An arginine on a helix of the monooxygenase YcnE is the landmark of the site this nanobody faces, with more arginines, a pair of aspartates and a patch of alanines and prolines filling out the surface. Every structure and binding change described here comes from computation, with nothing measured in the lab.

The target, YcnE: MATHMKTTALLKARPGKEGELIALLRSLASNSRSEPGNLRWDLWQDQHDETTFIIDELYSDIDSVQAHRATPHFRNYTSRINELATRTAVTSRPLDVVS

The starting nanobody: QVQLQESGGGLVQPGGSLRLSCAASGYLFSNYAMNWVRQAPGEGREWVSGIGGNGRNIYYADSVKGRFTIARDNVKNTLYLLMDSLKSDDTAVYYCARLVYDERTNSRNDYWGQGTQVTVSS

Modelled complex:
Amino acid sequence: MATHMKTTALLKARPGKEGELIALLRSLASNSRSEPGNLRWDLWQDQHDETTFIIDELYSDIDSVQAHRATPHFRNYTSRINELATRTAVTSRPLDVVS
Amino acid sequence: QVQLQESGGGLVQPGGSLRLSCAASGYLFSNYAMNWVRQAPGEGREWVSGIGGNGRNIYYADSVKGRFTIARDNVKNTLYLLMDSLKSDDTAVYYCARLVYDERTNSRNDYWGQGTQVTVSS
């Protein structure tokens, strides 16, 4: 059975870039959810700091993650993201996950 | 070292077909997604299609859906692009590419072949 892979990203918008960041993230969301291997792509905003966002992604396997990272929408996103936000992302395998 | 070598390009009439091949070496081919990217004269590079390492997760640009088929042979370490119903708009240099993004360093680790010319003209 293939191992699901999770990506968690934390983003902090640079001053004055919140609108552009949200627009980019919404476009990424729509395109990422269309990928055959994407199981979840959810955008969350910090309840106290409107400039801080979490992306919660789930993929059916490591091949799905690799395919995602080669897509035009992902490549457009990473080409623009550093001017809009700081980004830290981790891709993880299950360690102790309720299925 | 990662090496990608395309072949199969040529001159073809509109409506014709071609099969491109890309021989890969220097890495564990089946562990990586592979892609075709094309560049028409005077234009930027346009992503065409991608395929996951195990042959699952196949993606196409809208401009080629229904006409092009990507495939891979993990025994022969070869990537293919079957192009049917070719149009003049498909004229370009076609590149085989291993497009990798490292989330830890937020950087690209891409490898490209030299390209093969496809020309569609009447």

Residues are numbered sequentially along each chain, not by an antibody scheme, and all mutations are in the binder.

## Mutant 1: E103S

Q: Up, down or flat: predicted binding after E103S?

A: Sharply down. In the starting design, Glu103 in CDR3 packs against the target's Arg69 and forms salt bridges with Arg69 and Arg87. With serine, the binder has no reliable placement, probably because a short, neutral side chain cannot pair with those arginines.

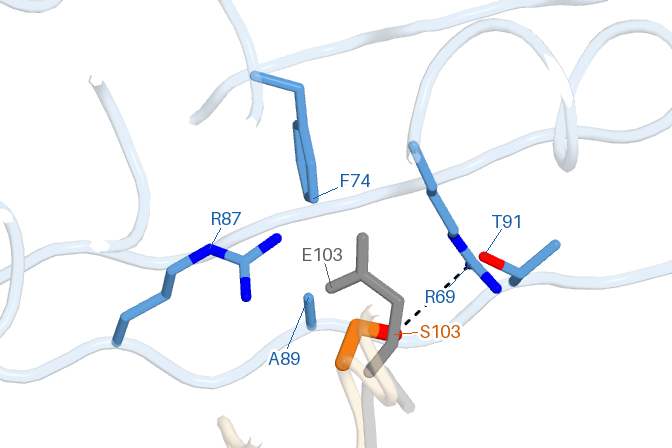
E103S, with the old side chain in gray, the new one in orange and target residues, including Arg69 and Arg87, in blue. These views use one predicted model apiece and draw its polar contacts as dashes; only those that persist from model to model count as bonds in the text.

## Mutant 2: N31F

Q: Is N31F likely to improve, impair or maintain binding?

A: It likely impairs it. Position 31 in CDR1 makes a backbone hydrogen bond to the target's Gln66 before and after, so the contacts don't explain the drop.

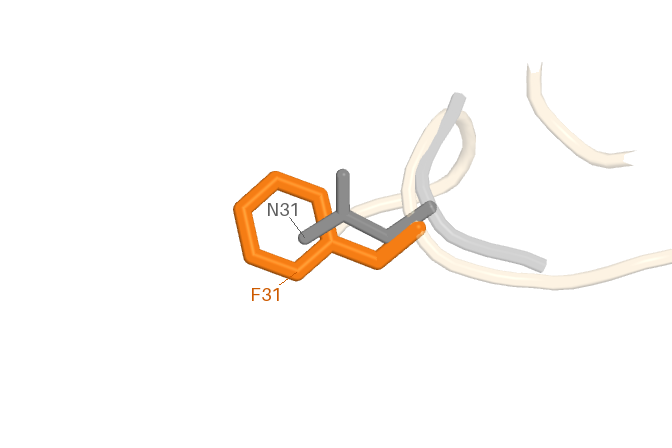
N31F, with no target residue close enough to draw.

## Mutant 3: L99M

Q: Would L99M hurt how this binder sticks?

A: Yes, it's predicted to hurt. Leu99 in CDR3 rests on the target's Ala70 and Arg75, while methionine keeps only Arg75. The salt bridge from binder Arg56 to target Asp61 also disappears. A flexible, unbranched chain may fill this spot less well.

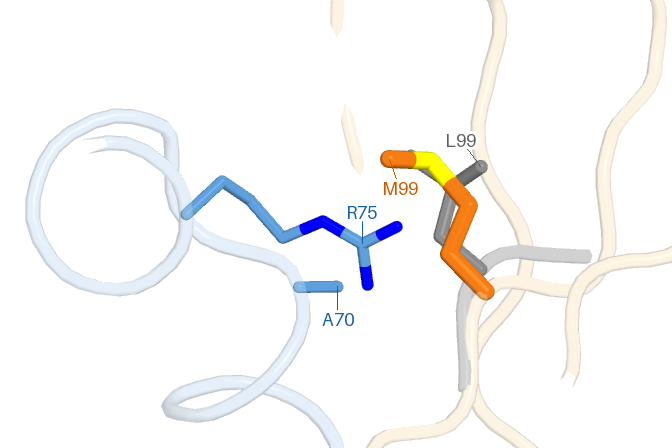
L99M beside the target's Ala70 and Arg75.

## Mutant 4: E103Q

Q: Does E103Q leave the target bound more firmly than the best design so far does?

A: No, less firmly, by prediction. Glutamine gives up the salt bridges to the target's Arg69 and Arg87, instead touching Ala89 and hydrogen bonding to Thr91. Since it is about the size of glutamate, the missing charge is the likely cause.

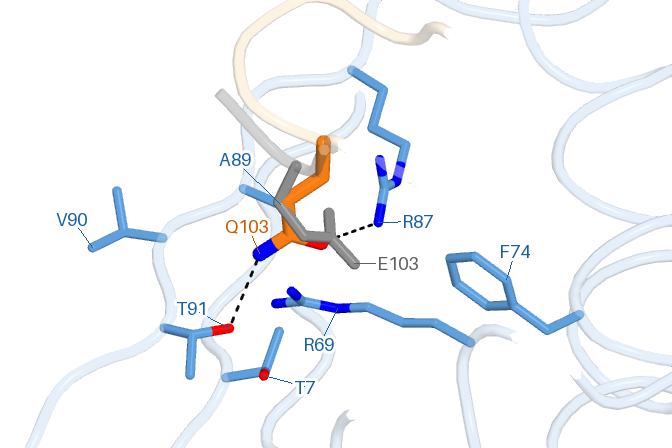
E103Q among target residues including Arg69, Arg87, Ala89 and Thr91.

## Mutant 5: N35D/Y59T/Y101T

Q: Does predicted binding go up, go down or stay flat after N35D/Y59T/Y101T?

A: It goes far down. Beforehand, Tyr59 in CDR2 lies across the target's Glu35, Pro36, Ala67 and Thr71, hydrogen bonding to Glu35. Tyr101 in CDR3 covers the target's Arg69, Phe74 and Thr78, and Asn35 in CDR1 just grazes target Ala70. The mutant cannot be placed with confidence. Losing the aromatic rings is a plausible reason, but no single mutation can be blamed.

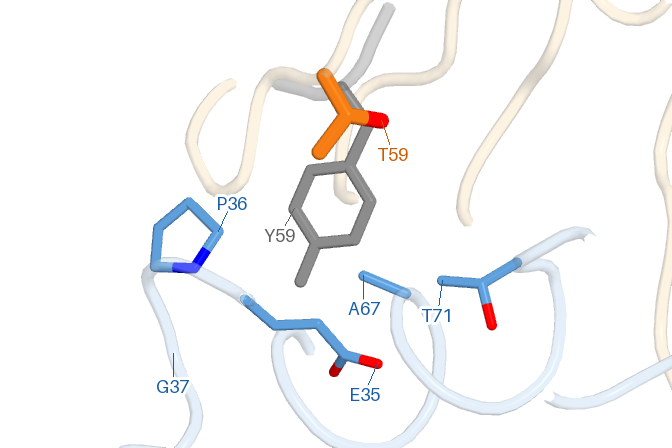
Y59T near the target's Glu35, Pro36, Ala67 and Thr71.

## Mutant 6: L99F

Q: Should we expect L99F to improve, impair or maintain binding?

A: It likely improves it, and L99F is carried forward. Like leucine, phenylalanine contacts the target's Ala70 and Arg75, and its flat ring may cover them better than leucine or methionine can. Elsewhere, binder Asn57 gains packing against target Ala67, while binder Ala33 eases off target Gln66.

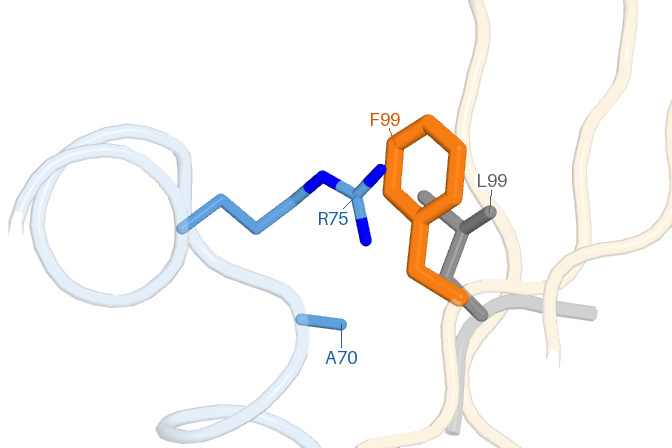
L99F beside the target's Ala70 and Arg75.

## Mutant 7: G53V

Q: Would G53V hurt the binder's hold?

A: Yes, it's predicted to hurt badly. Gly53 in CDR2 only brushes the target's Asp63, yet valine leaves no convincing bound arrangement. There may be no room for a branched side chain, or the loop may need glycine's backbone freedom.

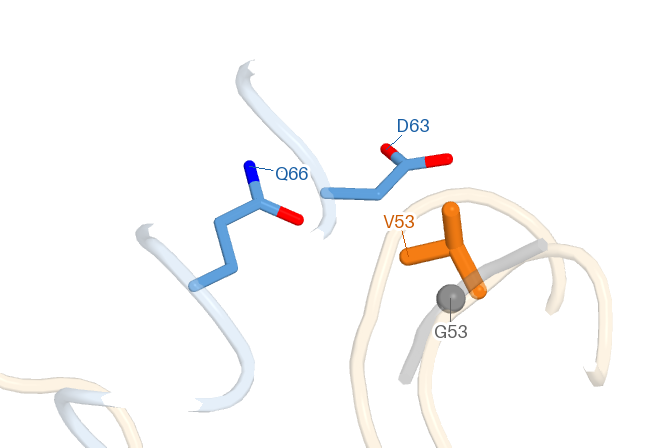
G53V near the target's Asp63 and Gln66.

## Mutant 8: Y59K

Q: Is the target held more firmly with Y59K?

A: No, the predicted hold is far weaker. Tyrosine's packing across the target's Glu35, Pro36, Ala67 and Thr71 gives way to glancing contact with Ser34 and His73. Binder Asn54 also loses its backbone hydrogen bond to target Asp63, though binder Tyr101 gains packing against target Arg69. A charged, flexible chain seems ill suited to this largely nonpolar patch.

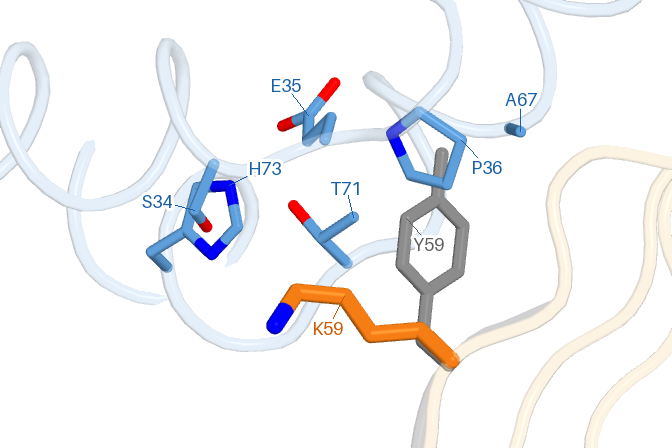
Y59K with target residues including Ser34, Pro36, Thr71 and His73.

## Mutant 9: N54D

Q: Up, down or flat: modelled binding after N54D?

A: Steeply down. Asn54 in CDR2 hydrogen bonds to the target's Asp63. Aspartate keeps the packing and the backbone bond but loses the side-chain bond, and it puts a negative charge beside the target's Asp61 and Asp63. Repulsion probably outweighs a new hydrogen bond from binder Arg108 to target Thr78.

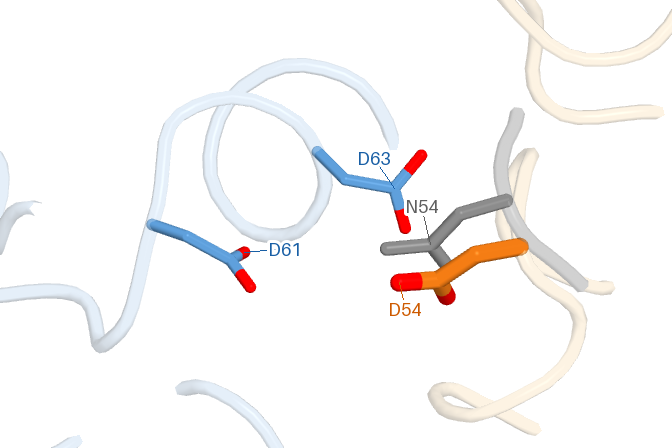
N54D beside the target's Asp61 and Asp63.

## Mutant 10: R108P

Q: What's the estimate for R108P: binding improved, impaired or maintained?

A: Likely impaired. Arg108 in CDR3 leans on the target's Arg75 and hydrogen bonds to its backbone, despite their like charges. Proline makes no lasting contact, and may also distort the loop.

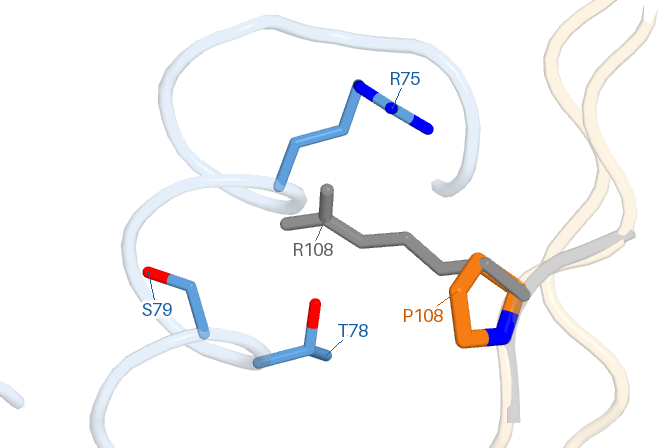
R108P near the target's Arg75, Thr78 and Ser79.

## Mutant 11: N35I/Y59N/F99M

Q: Would N35I/Y59N/F99M hurt how the nanobody sticks?

A: Yes, a large loss is predicted. Binder Asn59 barely reaches target Thr71, abandoning the patch tyrosine covers, and binder Met99 keeps target Arg75 but loses Ala70. Binder position 35 skims Ala70 either way. The lost packing fits earlier mutants, though each mutation's share is unknown.

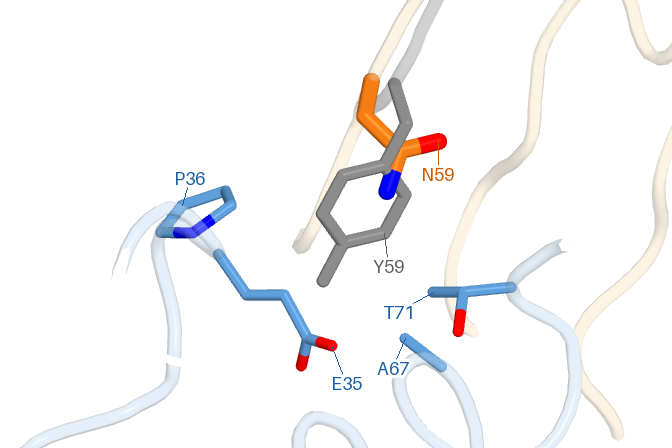
Y59N with the target's Glu35, Pro36, Ala67 and Thr71.

## Mutant 12: A33P

Q: Does A33P leave the target bound more firmly than the best design so far does?

A: Yes, more firmly, as modelled, so A33P joins L99F. Ala33 in CDR1 only skims the target's Gln66, Ala67 and Ala70, whereas proline sits snugly against them. Its compact ring probably fills a gap along the helix, and may stiffen the binder's backbone too.

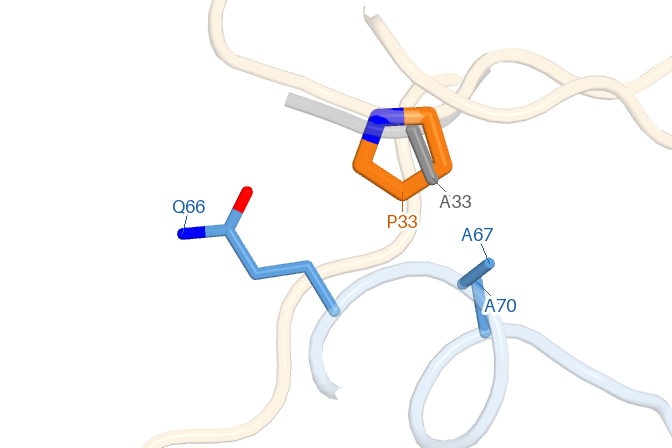
A33P beside the target's Gln66, Ala67 and Ala70.

## Mutant 13: Y101F

Q: Up, down or flat: expected binding after Y101F?

A: About flat, and tyrosine stays. Phenylalanine covers the same target residues, Arg69, Phe74 and Thr78, which suggests that the ring does the work and the hydroxyl adds little.

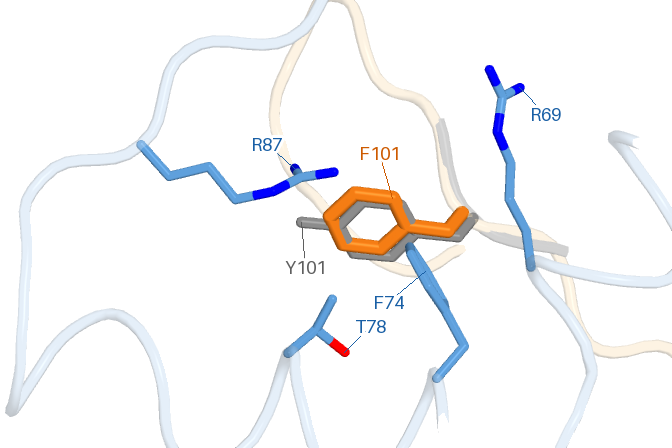
Y101F with the target's Arg69, Phe74, Thr78 and Arg87.

## Mutant 14: Y59D

Q: Is Y59D expected to improve, impair or maintain binding?

A: It likely impairs it severely. Aspartate keeps none of tyrosine's packing, and binder Asn57 loses its hydrogen bond to the backbone of target Gly37, although binder Tyr101 gains one to target Arg87. A short acid is probably a poor cover for the target's Pro36 and an unwelcome neighbor for its Glu35.

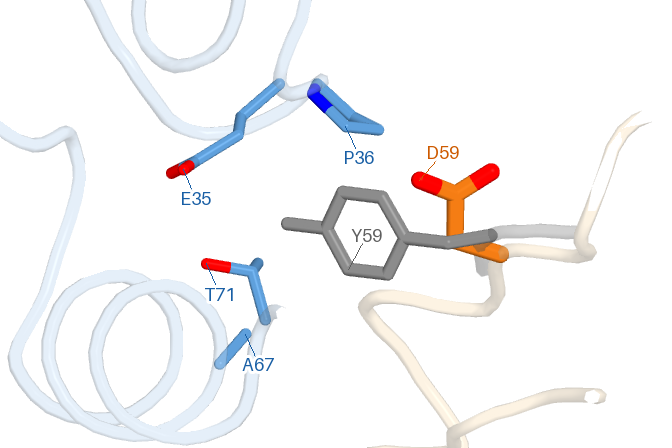
Y59D near the target's Glu35, Pro36, Ala67 and Thr71.

## Mutant 15: Y59I/V100T/N106E

Q: Would Y59I/V100T/N106E hurt the binder's grip?

A: No, it's predicted to help, and all three mutations are kept. Binder Ile59 still packs against the target's Pro36 and Thr71, though no longer Glu35 or Ala67, so a smaller hydrophobic side chain seems to suffice. In CDR3, position 100 has no steady contact before or after, and position 106 only grazes target Arg87. Glu106 might feel that arginine's charge, but the contacts neither explain the gain nor single out a mutation.

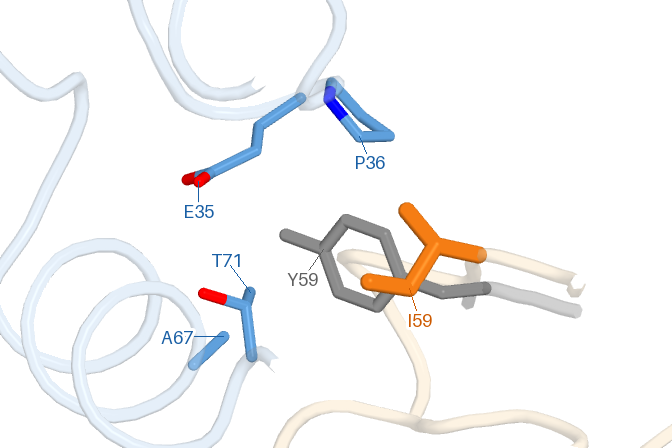
Y59I with the target's Glu35, Pro36, Ala67 and Thr71.

## Mutant 16: D110G

Q: Is the target bound more firmly after D110G?

A: No, far less firmly, by prediction. Asp110 in CDR3 forms a salt bridge with the target's Arg75, and with glycine no dependable complex emerges. The lost charge pairing is the likely reason, perhaps along with a floppier loop.

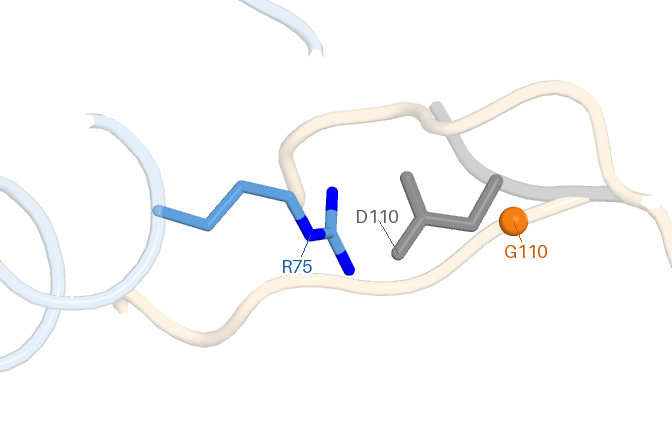
D110G laid onto the earlier design's pose, beside the target's Arg75.

## Mutant 17: I59L/Y101V/E103S

Q: Up, down or flat: computed binding after I59L/Y101V/E103S?

A: Far down, and the binder's placement becomes uncertain. The mutations reshape the side chain on the target's Pro36 and Thr71, remove the ring over its Phe74, and take away the acid that pairs with its Arg69 and Arg87. E103S alone is very damaging in the starting design and could account for this, so we learn little about the other two.

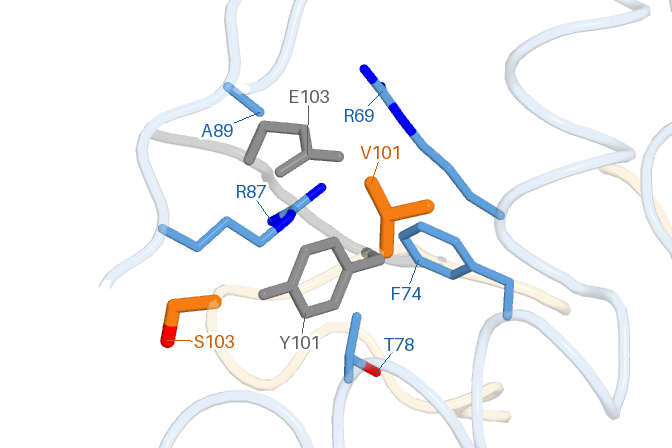
Y101V/E103S laid onto the earlier design's pose, near target residues including Arg69, Phe74, Thr78 and Arg87.

## Mutant 18: N54Q

Q: Is N54Q likely to improve, impair or maintain binding?

A: It likely maintains it, and asparagine stays. Glutamine still rests against the target's Asp63 but loses the hydrogen bond, while binder Arg56 gains a salt bridge to target Asp61 that may compensate. Alongside N54D, this suggests that avoiding negative charge here matters more than that hydrogen bond.

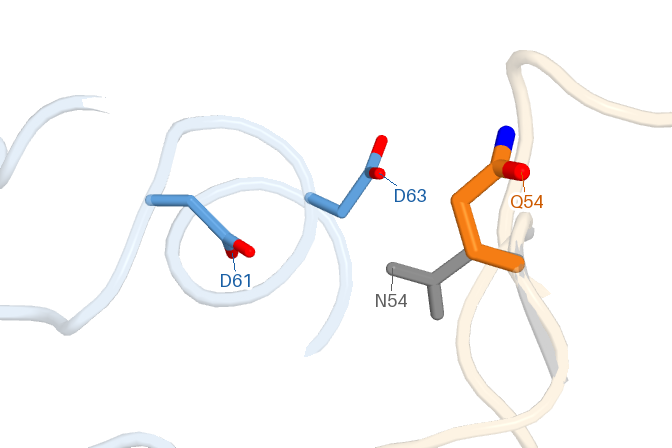
N54Q beside the target's Asp61 and Asp63.

## What YcnE wants from a binder

The best design overall is mutant 15, which carries A33P/Y59I/L99F/V100T/N106E. It is predicted to bind far better than the start, with a confidently modelled interface.

Its sequence: QVQLQESGGGLVQPGGSLRLSCAASGYLFSNYPMNWVRQAPGEGREWVSGIGGNGRNIIYADSVKGRFTIARDNVKNTLYLLMDSLKSDDTAVYYCARFTYDERTESRNDYWGQGTQVTVSS

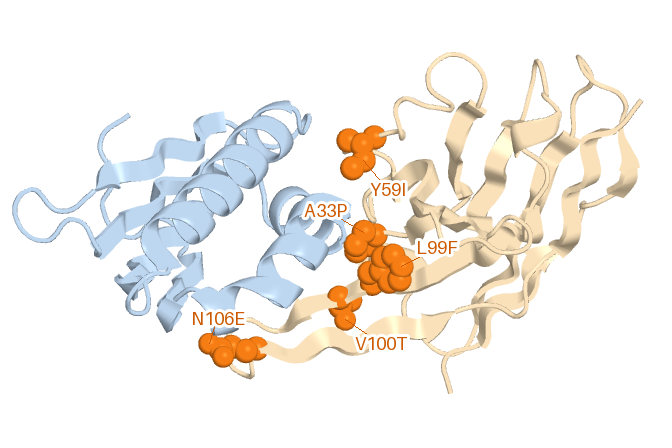
The final complex, with the target in pale blue, the binder in pale orange and side chains that differ from the start as orange spheres.

The predictions favor acids facing the target's arginines: binder Glu103 for Arg69 and Arg87, and binder Asp110 for Arg75. They also favor close nonpolar packing, with binder Pro33 against the helix carrying target Ala67, binder Phe99 over target Ala70 and Arg75, and an aromatic ring at binder position 101 over target Phe74. Binder position 59 suits a hydrophobic side chain, tyrosine or isoleucine, on target Pro36 and Thr71, while binder position 54 suits a neutral amide beside target Asp63.

The binder changes they disfavor are removing the acid at 103 or 110, adding one at 54, and putting either charge at 59. They also argue against phenylalanine at 31, valine in place of Gly53, methionine at 99 and proline in place of Arg108.